The surface this antibody Fv covers is a patch of strands and loops bordered by a helix, on a TNase-like domain-containing protein from unclassified Candidatus Bathyarchaeota. It is rich in lysine and arginine, with acidic and hydrophobic side chains scattered between them. None of these binders has been made or assayed, so all structures and binding effects are predictions.

Target sequence: MSMKKATPVEIMDGKSFRLRTDAIIILDGVEAPDKSTPAGQKARNKLAELVLNKKVEYETTQWTSMGQTKAVVTLEGVNINEKMNEFLASL

Starting Fv: VH: EVQLVQSGAEVKKPGASVKVSCKASGYTSTGPISHWVRQAPGQGLEWIGGIDRNNGVAFYRRKFQGRVTMTADTSTSTVYMELSSLRSEDTAVYYCARFHRRILSLDYWGQGTLVTVSS VL: DVQVTQSPSSLSASVGDRVTITCRSSESLEDSEGINSLSWYLHKPGKAPQLLIYEASTRASGVPDRFSGSGSGTDFTLTISSLQPEDFATYYCQQGWDAPWTFGQGTKVEIK

Predicted starting complex, target first:
Amino acid sequence: MSMKKATPVEIMDGKSFRLRTDAIIILDGVEAPDKSTPAGQKARNKLAELVLNKKVEYETTQWTSMGQTKAVVTLEGVNINEKMNEFLASL
Amino acid sequence: EVQLVQSGAEVKKPGASVKVSCKASGYTSTGPISHWVRQAPGQGLEWIGGIDRNNGVAFYRRKFQGRVTMTADTSTSTVYMELSSLRSEDTAVYYCARFHRRILSLDYWGQGTLVTVSS
Amino acid sequence: DVQVTQSPSSLSASVGDRVTITCRSSESLEDSEGINSLSWYLHKPGKAPQLLIYEASTRASGVPDRFSGSGSGTDFTLTISSLQPEDFATYYCQQGWDAPWTFGQGTKVEIK
């Protein structure tokens, strides 16, 4: 299973982002608050700070219905799923 | 058709701030992201950062973090870029442009705003 | 940061000439789908830049077919097959793969 490389172009919420192909990548194991809440907005902003417009590597962990993909996402060796869970625990 | 109209030229002293506006018309949901690019005299194009006009999320080139702020006013379809602590090397034409997230390119550009920083 | 470097910095040419400009990236711009995030812009003094080519080789809407882009990975080329009077301008490449987005230093195409 090879790692894929892509650039997130839109952050949907604190656990998911869109690629330019309209594919949605979901951070496996991350439980983010609804984006309409203050905590959810903080989570979305944190994910944007970490990955928006930056090249990432990801490895699919499971398919989802409706064309979404759960993955482990890394940026320059840093596990983004773990970074988001650390952030969410501090809220 | 997307059209971007920027505010007029400005002359500033070192240490001051400038705020440039960029009003969009013909906006669609597929193009809410505005980027800012500048060109100093005799130099090439330099990316500064961008902002998603719908949710206000901004992102800046590290070189400008701490001096640049981008904001959006959805009621007027206008984004703003404010650059503070101006130096003479900030003299440039500043462009706003629409970022097309599918092709990762700047497909519509404003006319540019000359900012001159001089003592 | 990903750097892109153009060659030449300037050139003189006549109407009807074939013009070739190169852009080299410090790292590959190719994603896992094989798409290269490299764009070309045309810029004339007093005017806004204009997008010519995106994804290394796809012409933007309304761009004449005398403009073509090619290349992959780190090496890219813009070609103007038969230079026209309106093509005298400065051309920039730009990588959209990894922020900060960076532009080449520009290639000024002047009338001979």

Numbering is sequential along each chain. Initially, heavy-chain CDR3 faces target Val9, Glu10, Arg18, Arg20 and Asp22, while heavy-chain CDR2 reaches target Arg44, Leu52 and Asn53. Light-chain CDR3 lies against target Lys5 to Thr7, Asn53 and Lys55. Each step makes one swap in the reference, meaning the best design so far.

Step 1 changes heavy-chain leucine 104 to phenylalanine, and predicted binding is essentially unchanged. This CDR3 leucine rests against target Arg20. The variant cannot be placed reliably, so what the larger ring does there is unclear. The starting design remains the reference.

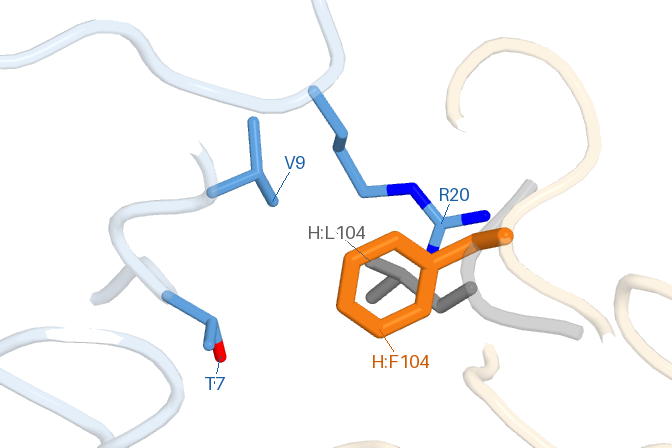
Heavy-chain leucine 104 (gray, old) to phenylalanine (orange, new), with target Thr7, Val9 and Arg20 in blue. Throughout, dashed lines are the polar contacts of just the one model drawn; the description keeps to bonds found in a majority of the models.

Step 2 swaps heavy-chain arginine 101 to lysine, which is predicted to be harmless but brings no gain. Both CDR3 side chains touch target Val9, form a salt bridge with Glu10 and hold a positive charge near Arg18. Heavy-chain Phe59 loses its contact with target Leu52, but the similar charge pattern probably explains the tie. Arginine stays.

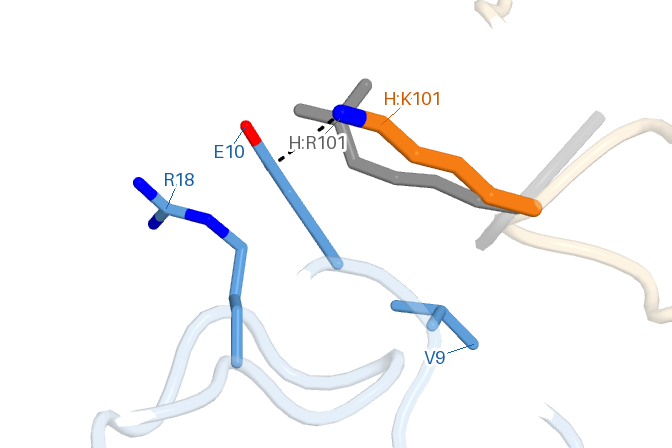
Heavy-chain arginine 101 to lysine, with target Val9, Glu10 and Arg18.

Step 3, light-chain aspartate 98 to asparagine, ranks worse. This CDR3 aspartate lies against target Lys55 and hydrogen bonds to its backbone. It is also near target Glu76, so removing its charge might look attractive. However, the asparagine variant has no dependable pose, leaving the loss unexplained.

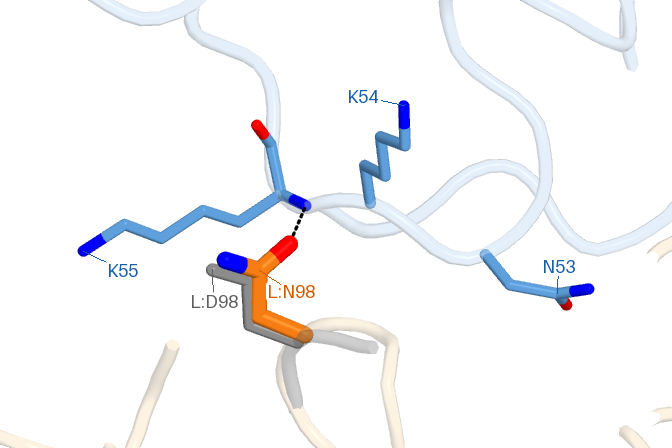
Light-chain aspartate 98 to asparagine, with target Asn53, Lys54 and Lys55.

Step 4 takes heavy-chain arginine 101 to aspartate, and computed binding goes up. Contact with target Val9 survives and the salt bridge to Glu10 goes, while Arg18 turns from a like-charged neighbor into a salt-bridge partner. Elsewhere, heavy-chain Ile33 now meets target Leu52, heavy-chain His35 hydrogen bonds to target Asn53, and heavy-chain Phe99 touches target Val9. A short acid seems to let the heavy chain settle more closely. This becomes the reference.

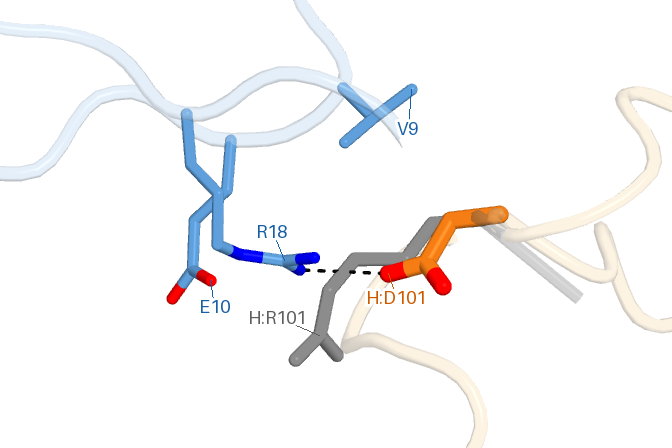
Heavy-chain arginine 101 to aspartate, with target Val9, Glu10 and Arg18.

Step 5 tries heavy-chain leucine 104 to phenylalanine on this new background, where it is predicted to be harmful. The ring reaches target Thr7 and Val9 as well as Arg20, and heavy-chain Val57 picks up target Ala48. Meanwhile, heavy-chain Phe99 leaves target Val9, and heavy-chain Arg102 loses its hydrogen bond to the backbone of target Arg20. The added bulk may cost its loop neighbors more than it contributes, and leucine is kept.

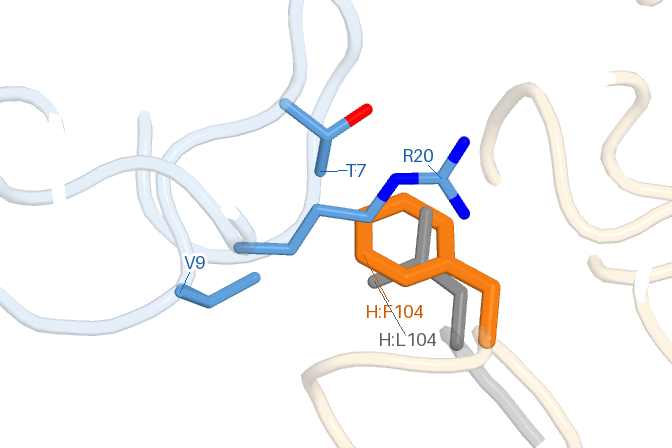
Heavy-chain leucine 104 to phenylalanine, beside target Thr7, Val9 and Arg20.

In step 6, heavy-chain arginine 102 to leucine, predicted binding is greatly reduced. This CDR3 arginine, although close to target Arg18, forms a salt bridge with Asp22 and hydrogen bonds to the Arg20 backbone. A leucine side chain can do neither, which is a plausible cause, though the variant's own placement is uncertain.

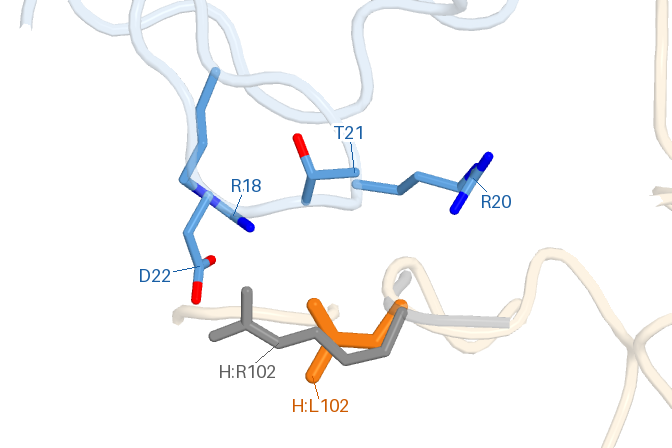
Heavy-chain arginine 102 to leucine, with target Arg18, Arg20, Thr21 and Asp22.

Step 7 changes light-chain tryptophan 97 to tyrosine and ranks worse. The broad indole in CDR3 covers target Lys5, Ala6 and Lys55, while the residue's backbone hydrogen bonds to Thr7. Tyrosine keeps that bond and the Lys55 contact but gives up Lys5 and Ala6. The smaller footprint may matter in this background, despite a new contact between heavy-chain Val57 and target Asn45.

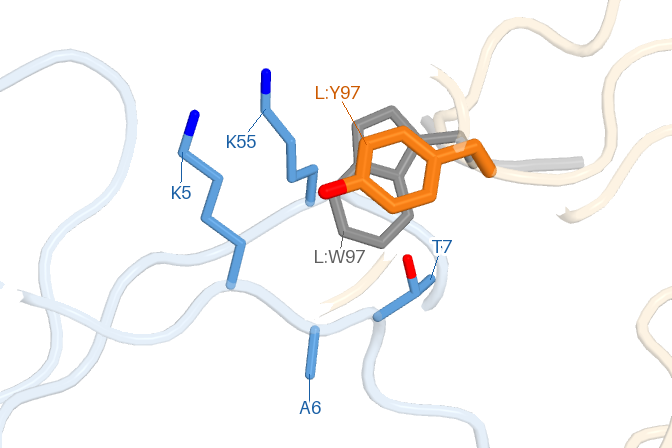
Light-chain tryptophan 97 to tyrosine, with target Lys5, Ala6, Thr7 and Lys55.

Step 8 swaps light-chain tryptophan 101 to phenylalanine, and predicted binding is greatly improved. Either CDR3 ring sits against target Asn53, so the local contact does not explain the gain. Farther away, heavy-chain Val57 meets Asn45 and Ala48 on the target helix, and heavy-chain Asp52 is no longer near the like charge of target Glu10, although heavy-chain Phe99 loses target Val9. Perhaps the smaller ring allows the whole Fv to sit differently. The swap joins heavy-chain Asp101 in the reference.

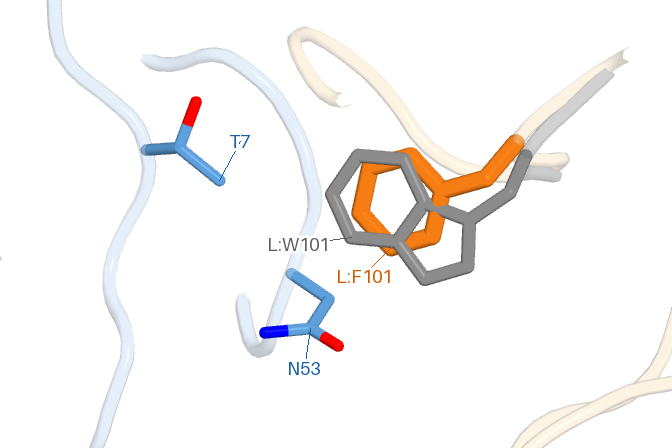
Light-chain tryptophan 101 to phenylalanine, with target Thr7 and Asn53.

Step 9 takes heavy-chain aspartate 101 to isoleucine, and computed binding goes down sharply. Isoleucine still touches target Val9 but cannot pair with Arg18. Heavy-chain Pro32, Ile33 and His35, all in CDR1, also lose their respective contacts with target Glu10, Leu52 and Asn53. Gains elsewhere, including a salt bridge from light-chain Glu55 to target Arg20, apparently fail to compensate.

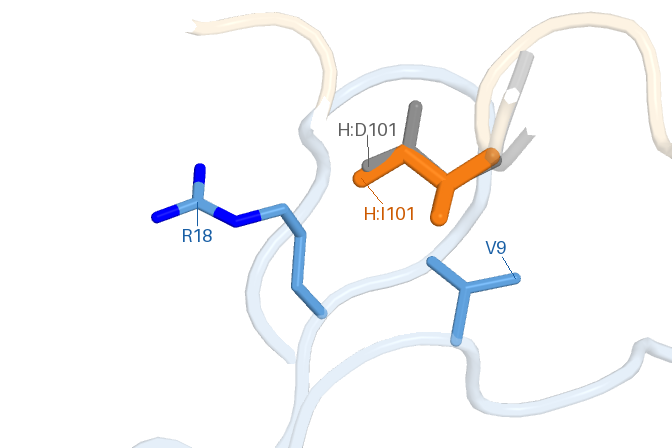
Heavy-chain aspartate 101 to isoleucine, with target Val9 and Arg18.

Step 10, heavy-chain aspartate 101 to valine, ranks far worse too. Target Val9 stays in contact, but the Arg18 salt bridge and the same CDR1 contacts disappear, and heavy-chain Asp52 is again near target Glu10. Since valine is close to aspartate in size, being small seems insufficient here.

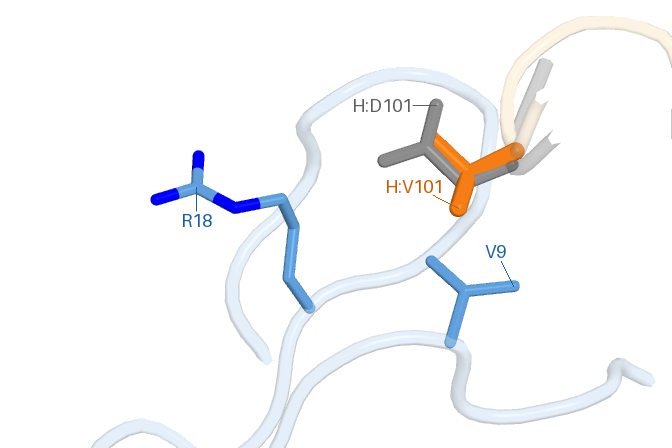
Heavy-chain aspartate 101 to valine, with target Val9 and Arg18.

Step 11 returns heavy-chain aspartate 101 to arginine, which is predicted to be very harmful. Arginine touches target Val9 and forms salt bridges with both Glu10 and Asp22, yet it puts a positive charge back beside Arg18, and the same CDR1 contacts vanish. Extra salt bridges appear to be poor compensation when a neighboring loop lets go.

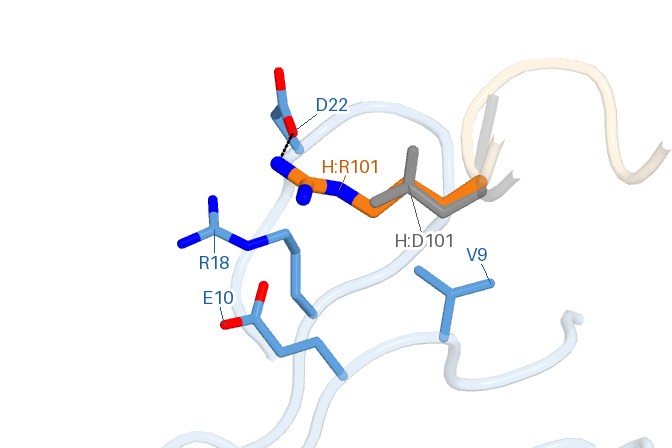
Heavy-chain aspartate 101 to arginine, with target Val9, Glu10, Arg18 and Asp22.

With step 12, heavy-chain arginine 102 to lysine, computed binding goes down steeply. Lysine still pairs with target Asp22 and sits near Arg18, but the hydrogen bond to the Arg20 backbone gives way to one from the lysine's own backbone to Arg20. Heavy-chain Pro32, Val57 and Phe99 lose target Glu10, Ala48 and Asn53, respectively. Arginine's reach and hydrogen-bonding geometry may therefore matter beyond its charge.

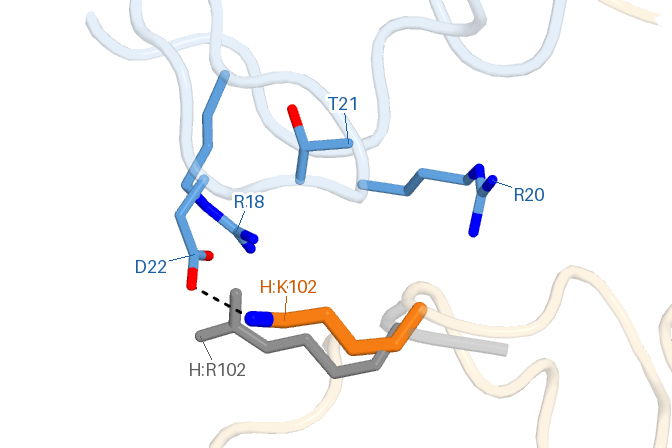
Heavy-chain arginine 102 to lysine, with target Arg18, Arg20, Thr21 and Asp22.

Step 13 swaps heavy-chain asparagine 55 to isoleucine and is predicted to be helpful. The CDR2 asparagine only grazes Arg44 on the target helix, whereas isoleucine rests firmly against it. Arginine has a hydrocarbon stem beneath its charged tip, which likely makes it a suitable partner for a nonpolar side chain. Ile55 is carried into the reference.

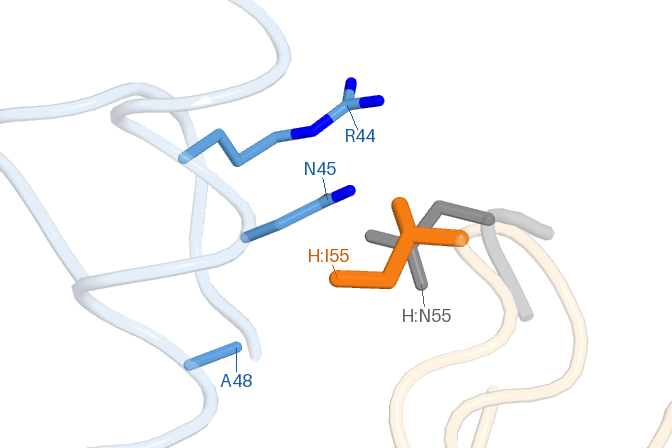
Heavy-chain asparagine 55 to isoleucine, with target Arg44, Asn45 and Ala48.

Step 14 changes light-chain phenylalanine 101 to lysine, and predicted binding is much reduced. The ring lies against target Asn53, while the lysine variant yields no trustworthy pose. This position usually sits near the junction of the two variable domains, so a flexible, charged side chain may be hard to accommodate.

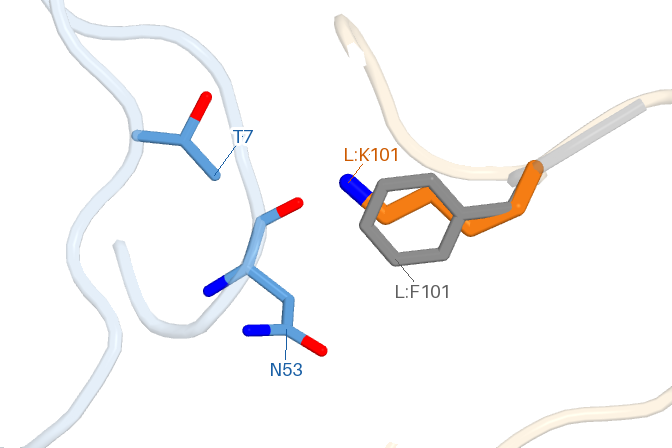
Light-chain phenylalanine 101 to lysine, overlaid on the earlier design's pose, with target Thr7 and Asn53.

Step 15, heavy-chain aspartate 101 to tyrosine, ranks worse. Tyrosine contacts target Val9 and Arg20 and hydrogen bonds to Asp22, but gives up the Arg18 salt bridge. The heavy-chain CDR1 contacts survive this time, which may explain why the penalty is milder than for isoleucine, valine or arginine, although the reference has also changed.

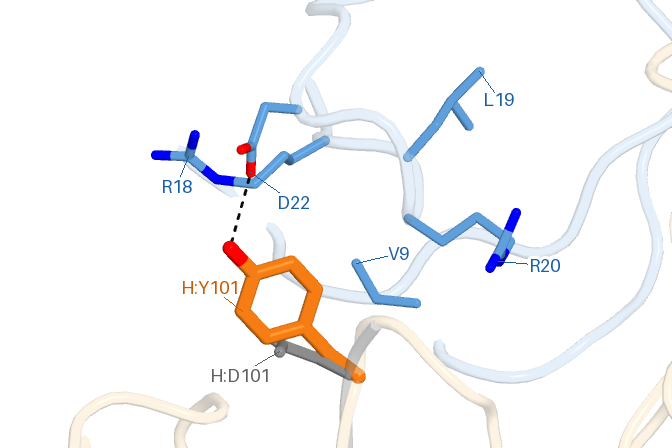
Heavy-chain aspartate 101 to tyrosine, with target Val9, Arg18, Leu19, Arg20 and Asp22.

Step 16 revisits light-chain tryptophan 97 to tyrosine, and predicted binding is about unchanged. As before, tyrosine keeps target Thr7 and Lys55 but loses Lys5 and Ala6. Here light-chain Ser32 gains a hydrogen bond between its backbone and that of target Lys5, possibly offsetting the loss. With no advantage to tyrosine, tryptophan stays.

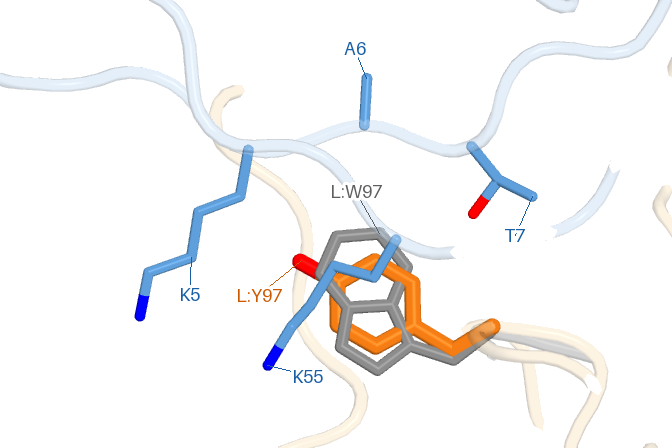
Light-chain tryptophan 97 to tyrosine, beside target Lys5, Ala6, Thr7 and Lys55.

Step 17 takes light-chain alanine 99 to glutamate, which is predicted to be harmful. This CDR3 position keeps its backbone hydrogen bond with target Asn53, and glutamate adds packing and a salt bridge with Lys54. However, the alanine's packing against target Asn53 is lost, as is that of heavy-chain Phe99. A close fit around Asn53 may be worth more than the new charge pair.

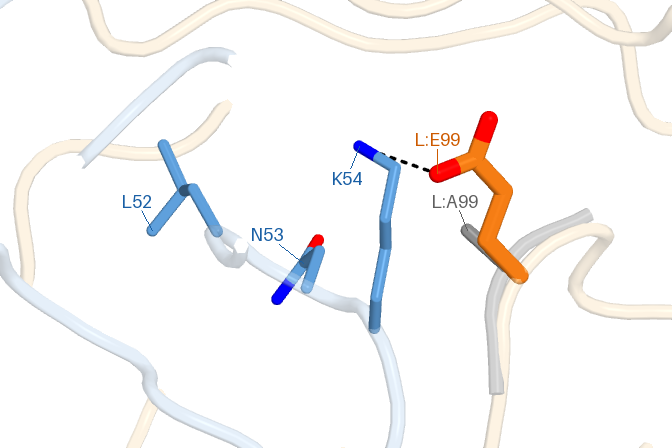
Light-chain alanine 99 to glutamate, with target Leu52, Asn53 and Lys54.

In step 18, heavy-chain arginine 102 to glutamate, computed binding goes down. Glutamate merely brushes target Arg20, losing the hydrogen bond to its backbone and the Asp22 salt bridge, while heavy-chain Asp52 gains contact with target Leu52. The contacts do not explain why reversing the charge costs less than lysine or leucine did against earlier references.

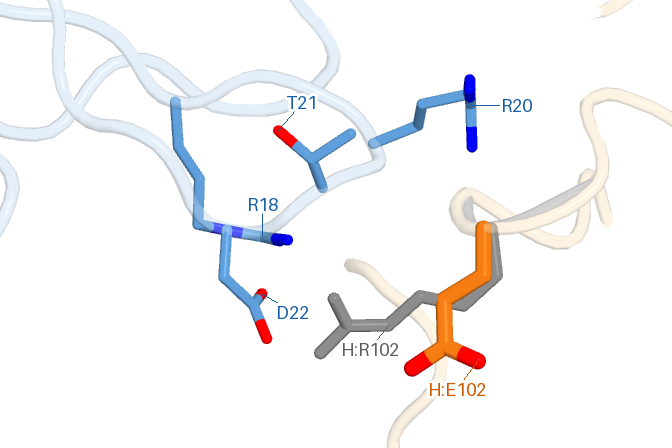
Heavy-chain arginine 102 to glutamate, with target Arg18, Arg20, Thr21 and Asp22.

The best design overall combines heavy-chain arginine 101 to aspartate, light-chain tryptophan 101 to phenylalanine and heavy-chain asparagine 55 to isoleucine. It ranks far better than the start, and its interface is modelled with confidence.

Final Fv: VH: EVQLVQSGAEVKKPGASVKVSCKASGYTSTGPISHWVRQAPGQGLEWIGGIDRNIGVAFYRRKFQGRVTMTADTSTSTVYMELSSLRSEDTAVYYCARFHDRILSLDYWGQGTLVTVSS VL: DVQVTQSPSSLSASVGDRVTITCRSSESLEDSEGINSLSWYLHKPGKAPQLLIYEASTRASGVPDRFSGSGSGTDFTLTISSLQPEDFATYYCQQGWDAPFTFGQGTKVEIK

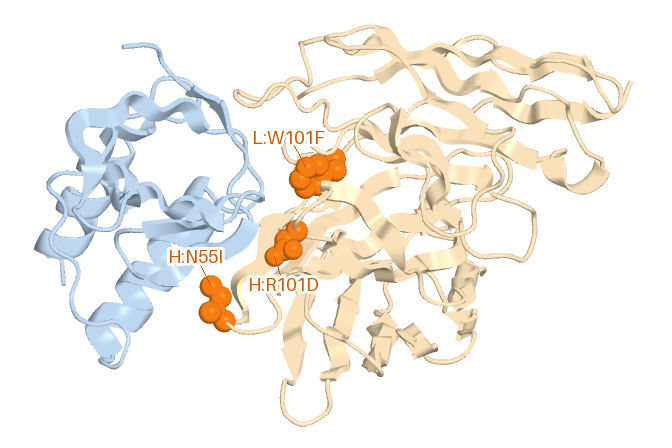
The whole final complex, with the target pale blue, the Fv pale orange and the side chains that differ from the start as orange spheres.

For this target, the predictions favor an acid followed by a base in heavy-chain CDR3: Asp101 to pair with target Arg18, and Arg102 to engage target Asp22 and the Arg20 backbone. Avoid basic or branched hydrophobic residues at heavy-chain 101, where tyrosine also falls short, and do not treat lysine as a substitute at 102. Leucine suffices at heavy-chain 104, while at heavy-chain 55 the nonpolar isoleucine is preferred against target Arg44.

Around target Asn53, the predictions favor close, uncharged packing from light-chain Ala99 and Phe101, alongside heavy-chain His35, Phe59 and Phe99. Light-chain 101 does better with phenylalanine than with bulkier tryptophan or charged lysine. Beside target Lys55, light-chain 98 prefers aspartate to asparagine, and tryptophan is the safer aromatic at light-chain 97, since tyrosine matches it in only one background. Across the site, avoid swaps that add a salt bridge or a larger ring at the expense of the modelled fit around target Leu52, Asn53 and the Arg20 backbone.